Engineer: The target is a DinB-like domain-containing protein from unclassified Geomicrobium, and the binder is a nanobody, numbered sequentially along the chain shown.
Target sequence: MQHDAFINDEVTQLCRLNDTTLTAPIAPEKWSIKEIIGHMYYWDGYLCEHVLPYIEESVSLPEFPSHDEFNQKAMEKIQRRSPKEVLQQFLRQRRKLITAFSKHPDSLVFTIREGLEDVPYTIQQLRHDFLEHDEHHLLQIRQFLSDRSVDSPNS
Starting binder sequence: QVQLAETGGGLVQPGGARTLSCAASESITRIIPLGWYRQAPGKPRELVAEIYRNGKTNYGDSLKGRFTISRDNAANTVNLQMNNLAPEDTALYYCNAVKKILDYERDYWGQGTQVTVSS

In silico complex, binder last:
Amino acid sequence: MQHDAFINDEVTQLCRLNDTTLTAPIAPEKWSIKEIIGHMYYWDGYLCEHVLPYIEESVSLPEFPSHDEFNQKAMEKIQRRSPKEVLQQFLRQRRKLITAFSKHPDSLVFTIREGLEDVPYTIQQLRHDFLEHDEHHLLQIRQFLSDRSVDSPNS
Amino acid sequence: QVQLAETGGGLVQPGGARTLSCAASESITRIIPLGWYRQAPGKPRELVAEIYRNGKTNYGDSLKGRFTISRDNAANTVNLQMNNLAPEDTALYYCNAVKKILDYERDYWGQGTQVTVSS
């Protein structure tokens, strides 16, 4: 998949950056690169462990966990890990996610519980939603690195 | 990408009524909240009405009672019933939807449909 190739290559390049750059908040009160990639790592894990194995035609899946609570736990879990360890864990987990998605036809229809409704998805829509999320964060990271390069070209 | 298409605009007499409809390229149950905004020439875009997944609605100031937002899951549309229209309601009316993906949100907008209330 085109977007999956981009993110794997880009995160591999991020592993070359120093720890100071990888742990600096990308903007005031925002996550660092380590934290952005870390929350993506844990969400990929959630899909691999709790969503994709249970998808069947017309099956209804339980609601996703609270995003804020899930992300806060992810931040706690990565707190003591080096940023490069987190990035490497993401790369391994993303390869598992790509394989897990490939086990289903793109057109397979299922639902996910959201409040009082069962919300319809195809495999393609779920994958595209997560790729859109990836792109959002990659754009943030690229902007941060571009700004940092202008201000400190030897960093 | 969510695409939104508005229909139902046009010329209407004062005191008249009109229903606007917004068709979405994805299930409207996946894109919340759904709403209507309007922009008169030379004025900022303002909220007209929005509807949430749980059916809660929110209206712009002084529009509740004259305007009613509803969703039609079978037709995959969000509708705005406008009653007792006045020249001040002349504007370009836009459909809006919010798509939430984990910790990320994105707004989508239609091209708009013109409502013109004759003076």
How does this starting design sit?

Analyst: Every structure and every verdict on binding here is computed from models, not measured. In the model, the third loop (CDR3) lies over target helices rich in histidine. Binder L102 packs on the target's W43, H67, F130 and H133, D103 hydrogen-bonds to H39, H133 and H137, and K99 and R106 pair with acidic residues. CDR1 reaches a target strand and helix, with R30 salt-bridged to D129. In CDR2, R53 faces E114 and E117.

Engineer: The first step is L to M at position 102, in CDR3. The leucine packs on the target's W43, H67, F130 and H133, and its backbone hydrogen-bonds to H67. How does the variant compare with the running best in affinity?

Analyst: It is predicted to fall short, so L102 stays. M102 keeps the backbone bond and the packing on W43, F130 and H133, but loses the packing on H67. Methionine is also hydrophobic but longer and more flexible, so it may fill this spot less neatly.

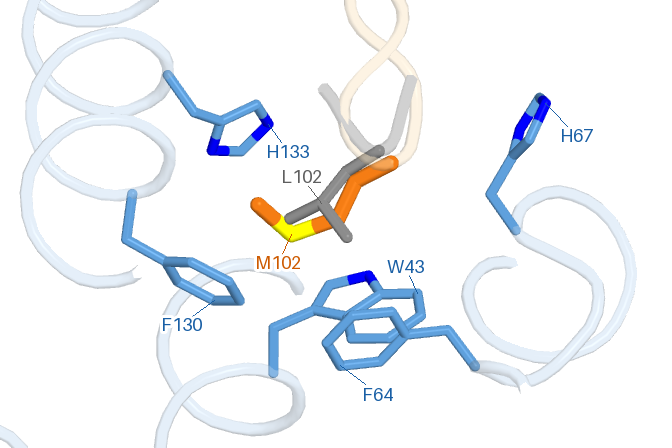
L to M at position 102, with the old side chain gray, the new one orange and target residues including W43, H67, F130 and H133 blue. Dashes in these pictures mark polar contacts in a single prediction; the discussion ignores those that don't recur across predictions.

Engineer: Next, L to Y at position 102 comes with Y to H at position 108. L102 has the contacts just described, and Y108 hydrogen-bonds to the target's E132. What is the expected outcome?

Analyst: Likely strongly impaired relative to the running best, and neither change is kept. The model settles on no reliable placement for the variant, so there are no new contacts to read. Tyrosine is bulkier and more polar than leucine, which may suit this mostly hydrophobic contact poorly, but the two changes can't be separated.

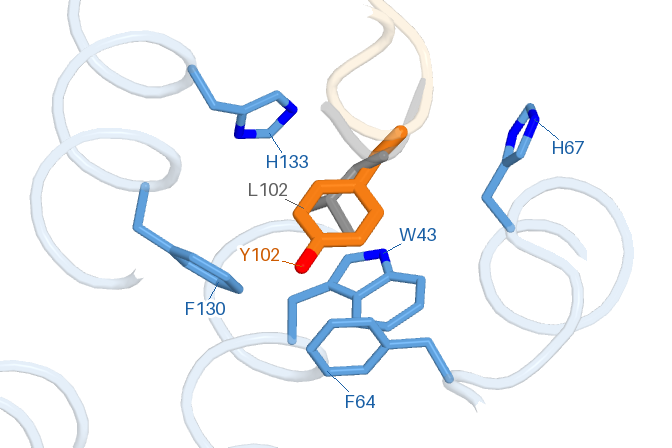
L to Y at position 102, drawn with target residues W43, F64, H67, F130 and H133.

Engineer: Now T to L at position 29, in CDR1. The threonine only grazes the target's E117, V119 and P120. Would this change hurt the binder's grip?

Analyst: No, the prediction is that it improves it, and L29 joins the running best. The leucine now packs properly on V119 and P120, and binder Y104 gains packing on H133. A larger hydrophobic side chain probably covers that nonpolar patch better than a small polar one.

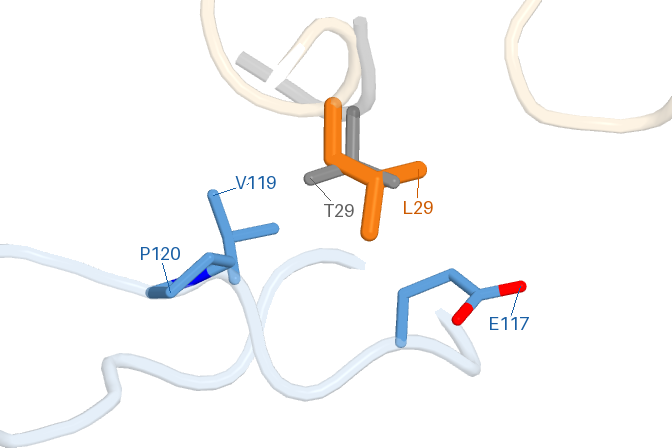
T to L at position 29, drawn with target residues E117, V119 and P120.

Engineer: This step pairs I to F at position 31 with L to P at position 102. I31 has no steady contact with the target, while L102 still packs on W43, H67, F130 and H133 and makes its backbone bond to H67. How does the pair stack up?

Analyst: Ahead of the running best, by prediction, so F31 and P102 are both carried forward. F31 still finds no steady contact. P102 packs only on W43 and H67, without the backbone bond. Elsewhere, E26 now packs on Q125, and Y104's side chain hydrogen-bonds to the backbone of E132. The contacts at 102 don't explain the gain. Proline's rigidity may steady the loop, but no variant separates it from F31.

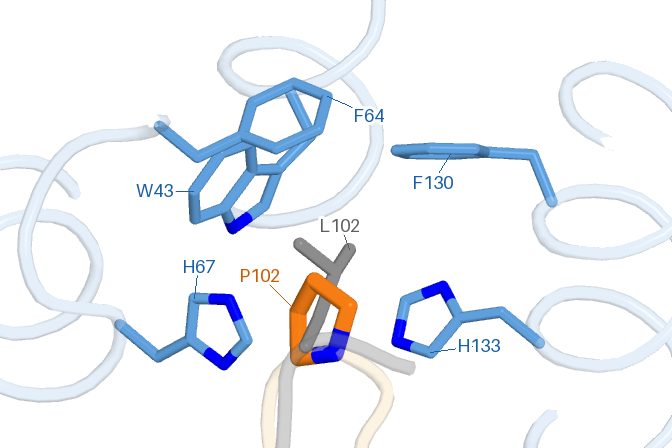
L to P at position 102, drawn with target residues W43, F64, H67, F130 and H133.

Engineer: Then R to F at position 106. In the running best, the arginine packs on the target's E132. Would the change leave binding unaffected?

Analyst: No, binding is predicted to drop, and R106 stays. F106 packs on E132, H133 and H136, which looks like more contact. Yet Y104 loses both its hydrogen bond to the backbone of E132 and its packing on H133. The aromatic ring may gain its place at Y104's expense, while also giving up a positive charge beside an acid.

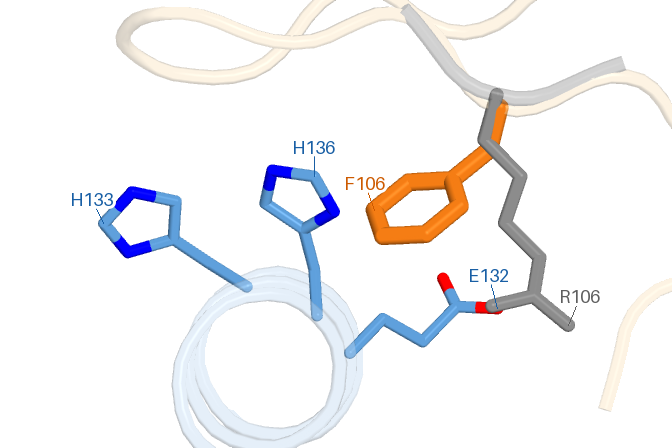
R to F at position 106, drawn with target residues E132, H133 and H136.

Engineer: The next step takes R to K at position 30 and Y to T at position 104. R30 packs on V119, Y121 and Q125 and salt-bridges D129. Y104 packs on H133 and H136 and bonds to the backbone of E132. How does this variant compare in affinity?

Analyst: It is predicted to fall far short, and both changes are dropped. K30 keeps the salt bridge but loses Q125. T104 keeps only H136. Threonine's smaller side chain probably covers less of the histidine surface, though the lysine may share the blame.

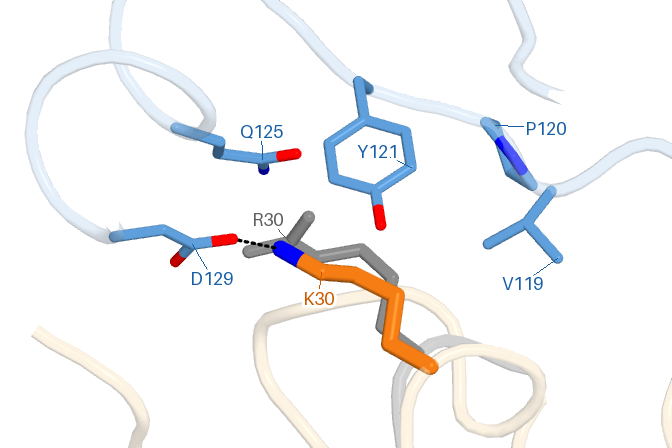
R to K at position 30, drawn with target residues V119, P120, Y121, Q125 and D129.

Engineer: Position 30 again, alone this time: R to Y. The arginine has the same packing and the same salt bridge to D129. What is the expected outcome?

Analyst: Likely strongly impaired, and R30 stays. The model offers no trustworthy placement for Y30. With only one change made, the predicted loss belongs to this position. Tyrosine has no positive charge to pair with D129, which is the likeliest reason.

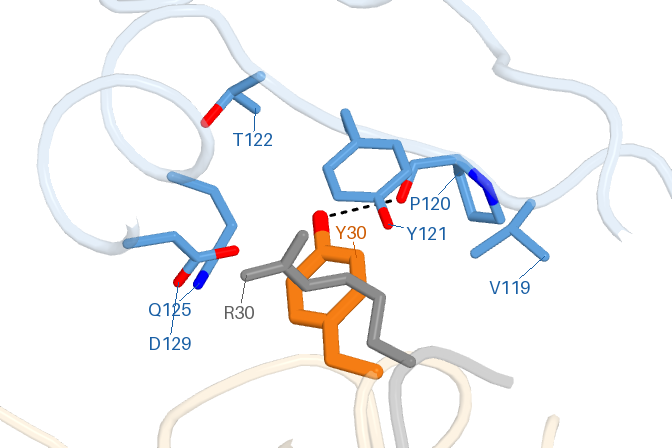
R to Y at position 30, drawn with target residues including V119, Y121, Q125 and D129.

Engineer: Three changes now: Y to S at position 104, R to Y at position 106 and Y to K at position 108. Y104 packs on H133 and H136 and bonds to the backbone of E132, R106 packs on E132, and Y108 hydrogen-bonds to E132. Would the set hurt the grip?

Analyst: Yes, it is predicted to weaken binding greatly, and none of the three is kept. Y106 packs on E132, H133 and H136, and K108 forms a salt bridge with E132, but S104 merely brushes H133 and H136. Serine is probably too small and polar to cover those histidines, though the trio can't be untangled.

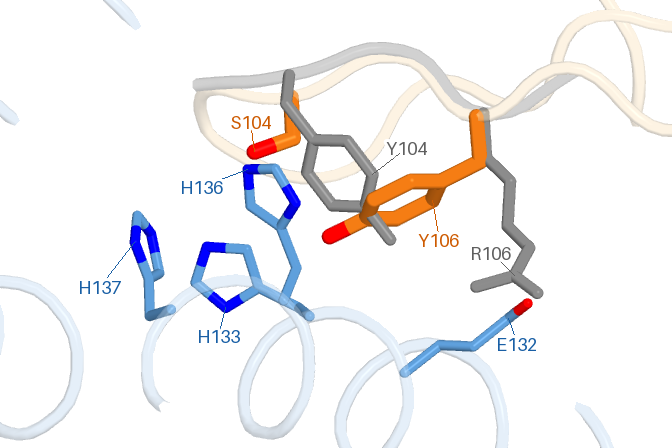
R to Y at position 106 and Y to S at position 104, drawn with target residues E132, H133, H136 and H137.

Engineer: Another trio: L to I at position 29, P to G at position 102 and D to N at position 103. L29 packs on E117, V119 and P120, P102 on W43 and H67, and D103 hydrogen-bonds to H39, H133 and H137. How does it stack up?

Analyst: Far behind the running best, by prediction, so all three are dropped. I29 packs only on P120, G102 has just glancing contact with H67 and H133, and N103 loses its hydrogen bonds. Asparagine lacks aspartate's negative charge, which probably matters among histidines, but the other two changes also cost contacts.

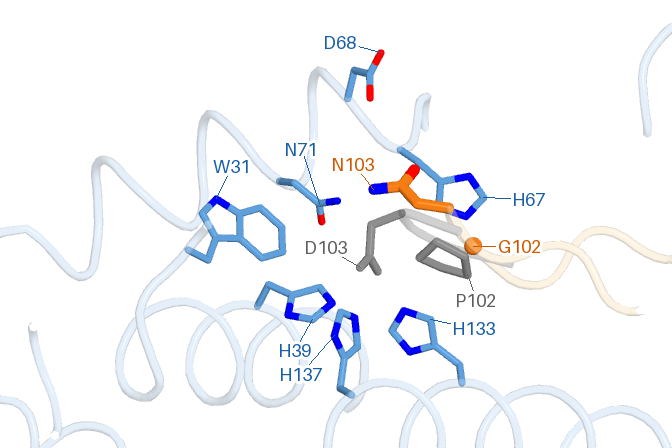
D to N at position 103 and P to G at position 102, drawn with target residues including H39, H67, N71, H133 and H137.

Engineer: Next, R to L at position 30 with Y to A at position 108. R30 still holds D129 and packs on V119, Y121 and Q125, and Y108 hydrogen-bonds to E132. Would binding be unaffected?

Analyst: No, it is predicted to drop sharply, and both original residues stay. No dependable placement emerges, so the new contacts are unknown. Leucine can't pair with D129 and alanine can't make a side-chain hydrogen bond to E132. Either loss could contribute.

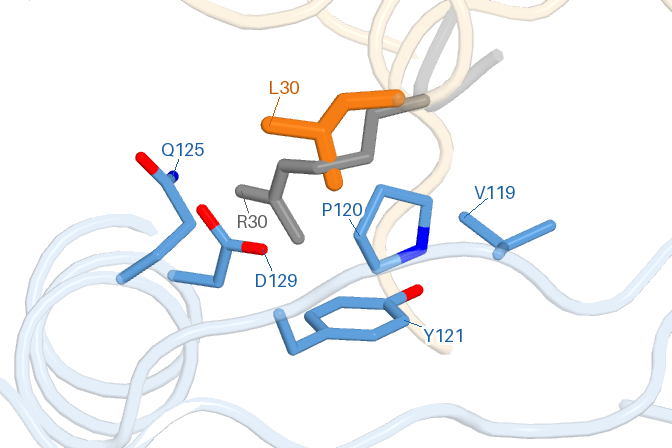
R to L at position 30, drawn with target residues V119, P120, Y121, Q125 and D129.

Engineer: This step is all in CDR1: E to Y at position 26, L to I at position 29 and R to I at position 30. E26 packs on Q125, L29 on E117, V119 and P120, and R30 on its usual neighbors, with the D129 salt bridge. How does it compare in affinity?

Analyst: It is predicted to fall far short, and CDR1 stays as it was. Again the model gives no reliable placement. Losing the positive charge at 30 is a plausible cause, in line with R to Y there, but the other two changes may add to it.

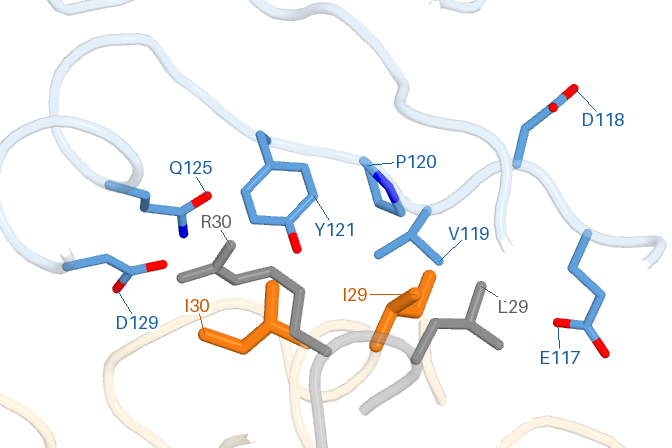
R to I at position 30 and L to I at position 29, drawn with target residues including E117, V119, P120, Y121 and D129.

Engineer: Now R to D at position 53, Y to F at position 104 and Y to W at position 108. R53 salt-bridges E114 and packs on E117, Y104 packs on H133 and H136 and bonds to the backbone of E132, and Y108 hydrogen-bonds to E132. What is the expected outcome?

Analyst: Likely impaired, and none is carried forward. D53 only skims E117, F104 keeps its packing but not its hydrogen bond, and W108 hardly meets E132. Putting a negative aspartate near two target glutamates is probably unfavorable, though the other changes lose hydrogen bonds too.

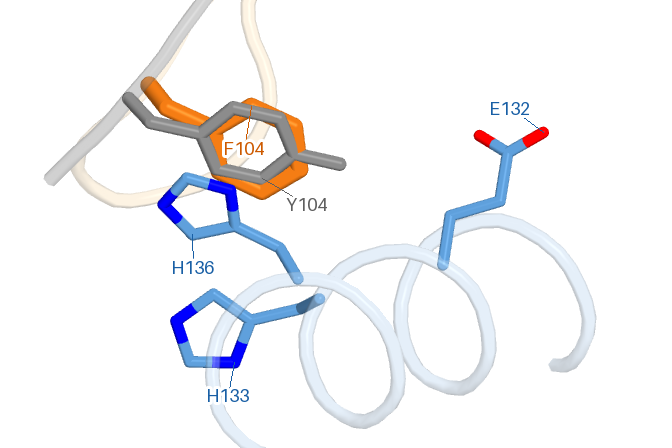
Y to F at position 104, drawn with target residues E132, H133 and H136.

Engineer: Another CDR3 set: D to E at position 103, Y to V at position 104 and R to F at position 106. D103 hydrogen-bonds to H39, H133 and H137, Y104 has the contacts just listed, and R106 packs on E132. Would this hurt the grip?

Analyst: No, it is predicted to improve it, and all three join the running best. E103 hydrogen-bonds to H39, N71, H133 and H137 and packs on H67 and H133. V104 packs on H133 and H136, and F106 on E132, H133 and H136. Glutamate's extra length may help it reach N71. F106 alone was predicted to be worse, so its value seems to depend on its companions.

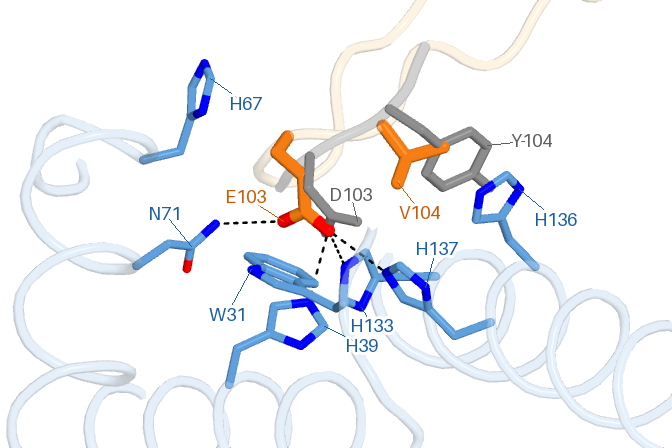
D to E at position 103 and Y to V at position 104, drawn with target residues including H39, H67, N71, H133 and H136.

Engineer: From there, K to W at position 99, I to M at position 101 and P to I at position 102. K99 salt-bridges D129, I101 packs on D129 and F130, and P102 now packs on W43, F130 and H133. How does it stack up?

Analyst: Far behind, by prediction, so all three revert. W99 packs on D129 without the salt bridge, while M101 adds H133 and I102 adds H67. More local packing doesn't rescue it. The lost positive charge at 99 may matter, but the trio hides each share.

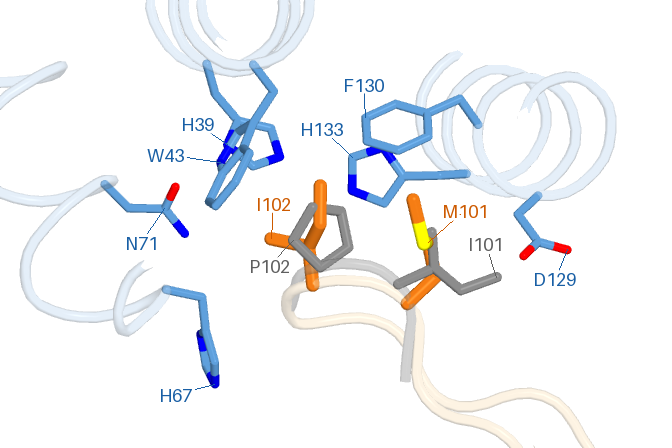
P to I at position 102 and I to M at position 101, drawn with target residues including W43, H67, D129, F130 and H133.

Engineer: And R to L at position 30, I to T at position 101 and F to V at position 106? R30 packs on V119 and Y121 and salt-bridges D129, I101 packs on D129 and F130, and F106 on E132, H133 and H136. Is binding unaffected?

Analyst: No, a steep drop is predicted, and the running best stands. The model finds no credible placement. Removing arginine's charge is again a likely contributor, alongside two smaller side chains in CDR3.

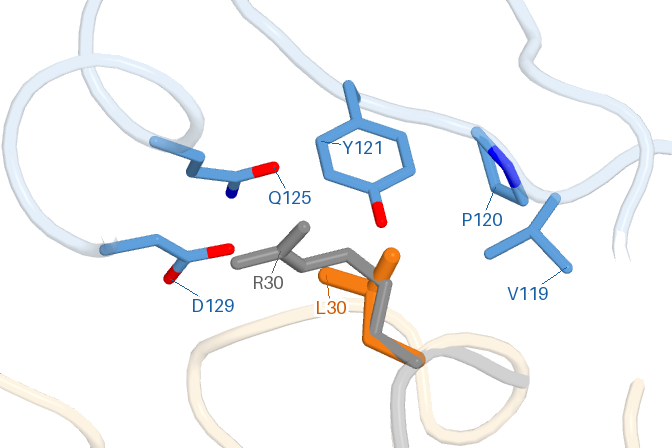
R to L at position 30, with the variant laid onto the earlier design's pose and target residues including V119, Y121, Q125 and D129 drawn.

Engineer: So which design is best overall?

Analyst: The one carrying L29, F31, P102, E103, V104 and F106, predicted to bind far better than the start, with a confidently modeled interface.
Final binder sequence: QVQLAETGGGLVQPGGARTLSCAASESILRFIPLGWYRQAPGKPRELVAEIYRNGKTNYGDSLKGRFTISRDNAANTVNLQMNNLAPEDTALYYCNAVKKIPEVEFDYWGQGTQVTVSS

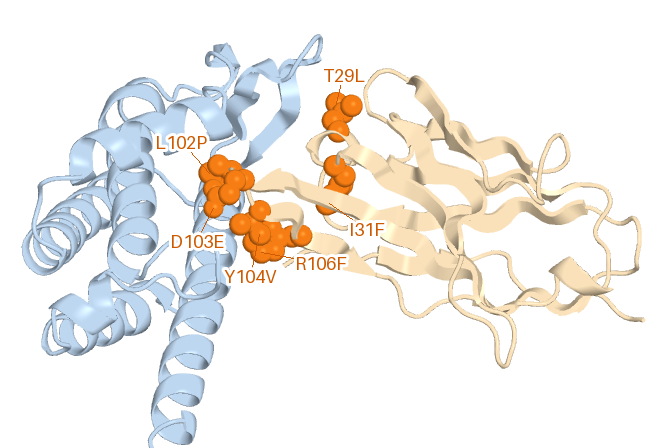
The whole final complex, with the target pale blue, the binder pale orange and the side chains that differ from the start as orange spheres.

Engineer: What does this target want from a binder?

Analyst: The predictions favor a positive charge at 30, facing D129. Arginine is the safe choice: tyrosine fails there alone, and lysine, leucine and isoleucine fail in company. They favor leucine at 29 against V119 and P120. At 103 they favor an acid among the histidines, with glutamate arriving in a winning set and asparagine in a losing one. Proline at 102 looks best, though it came with F31. Methionine alone is worse there, and tyrosine, glycine and isoleucine appear only in losing sets.

At 104 and 106, valine and phenylalanine work together beside E103, packing on H133 and H136, but phenylalanine at 106 without those partners is worse. Small polar residues at 104 are best avoided. Keeping R53 near E114 and E117, K99 near D129 and Y108 near E132 is also favored, more tentatively, because those positions changed only in company.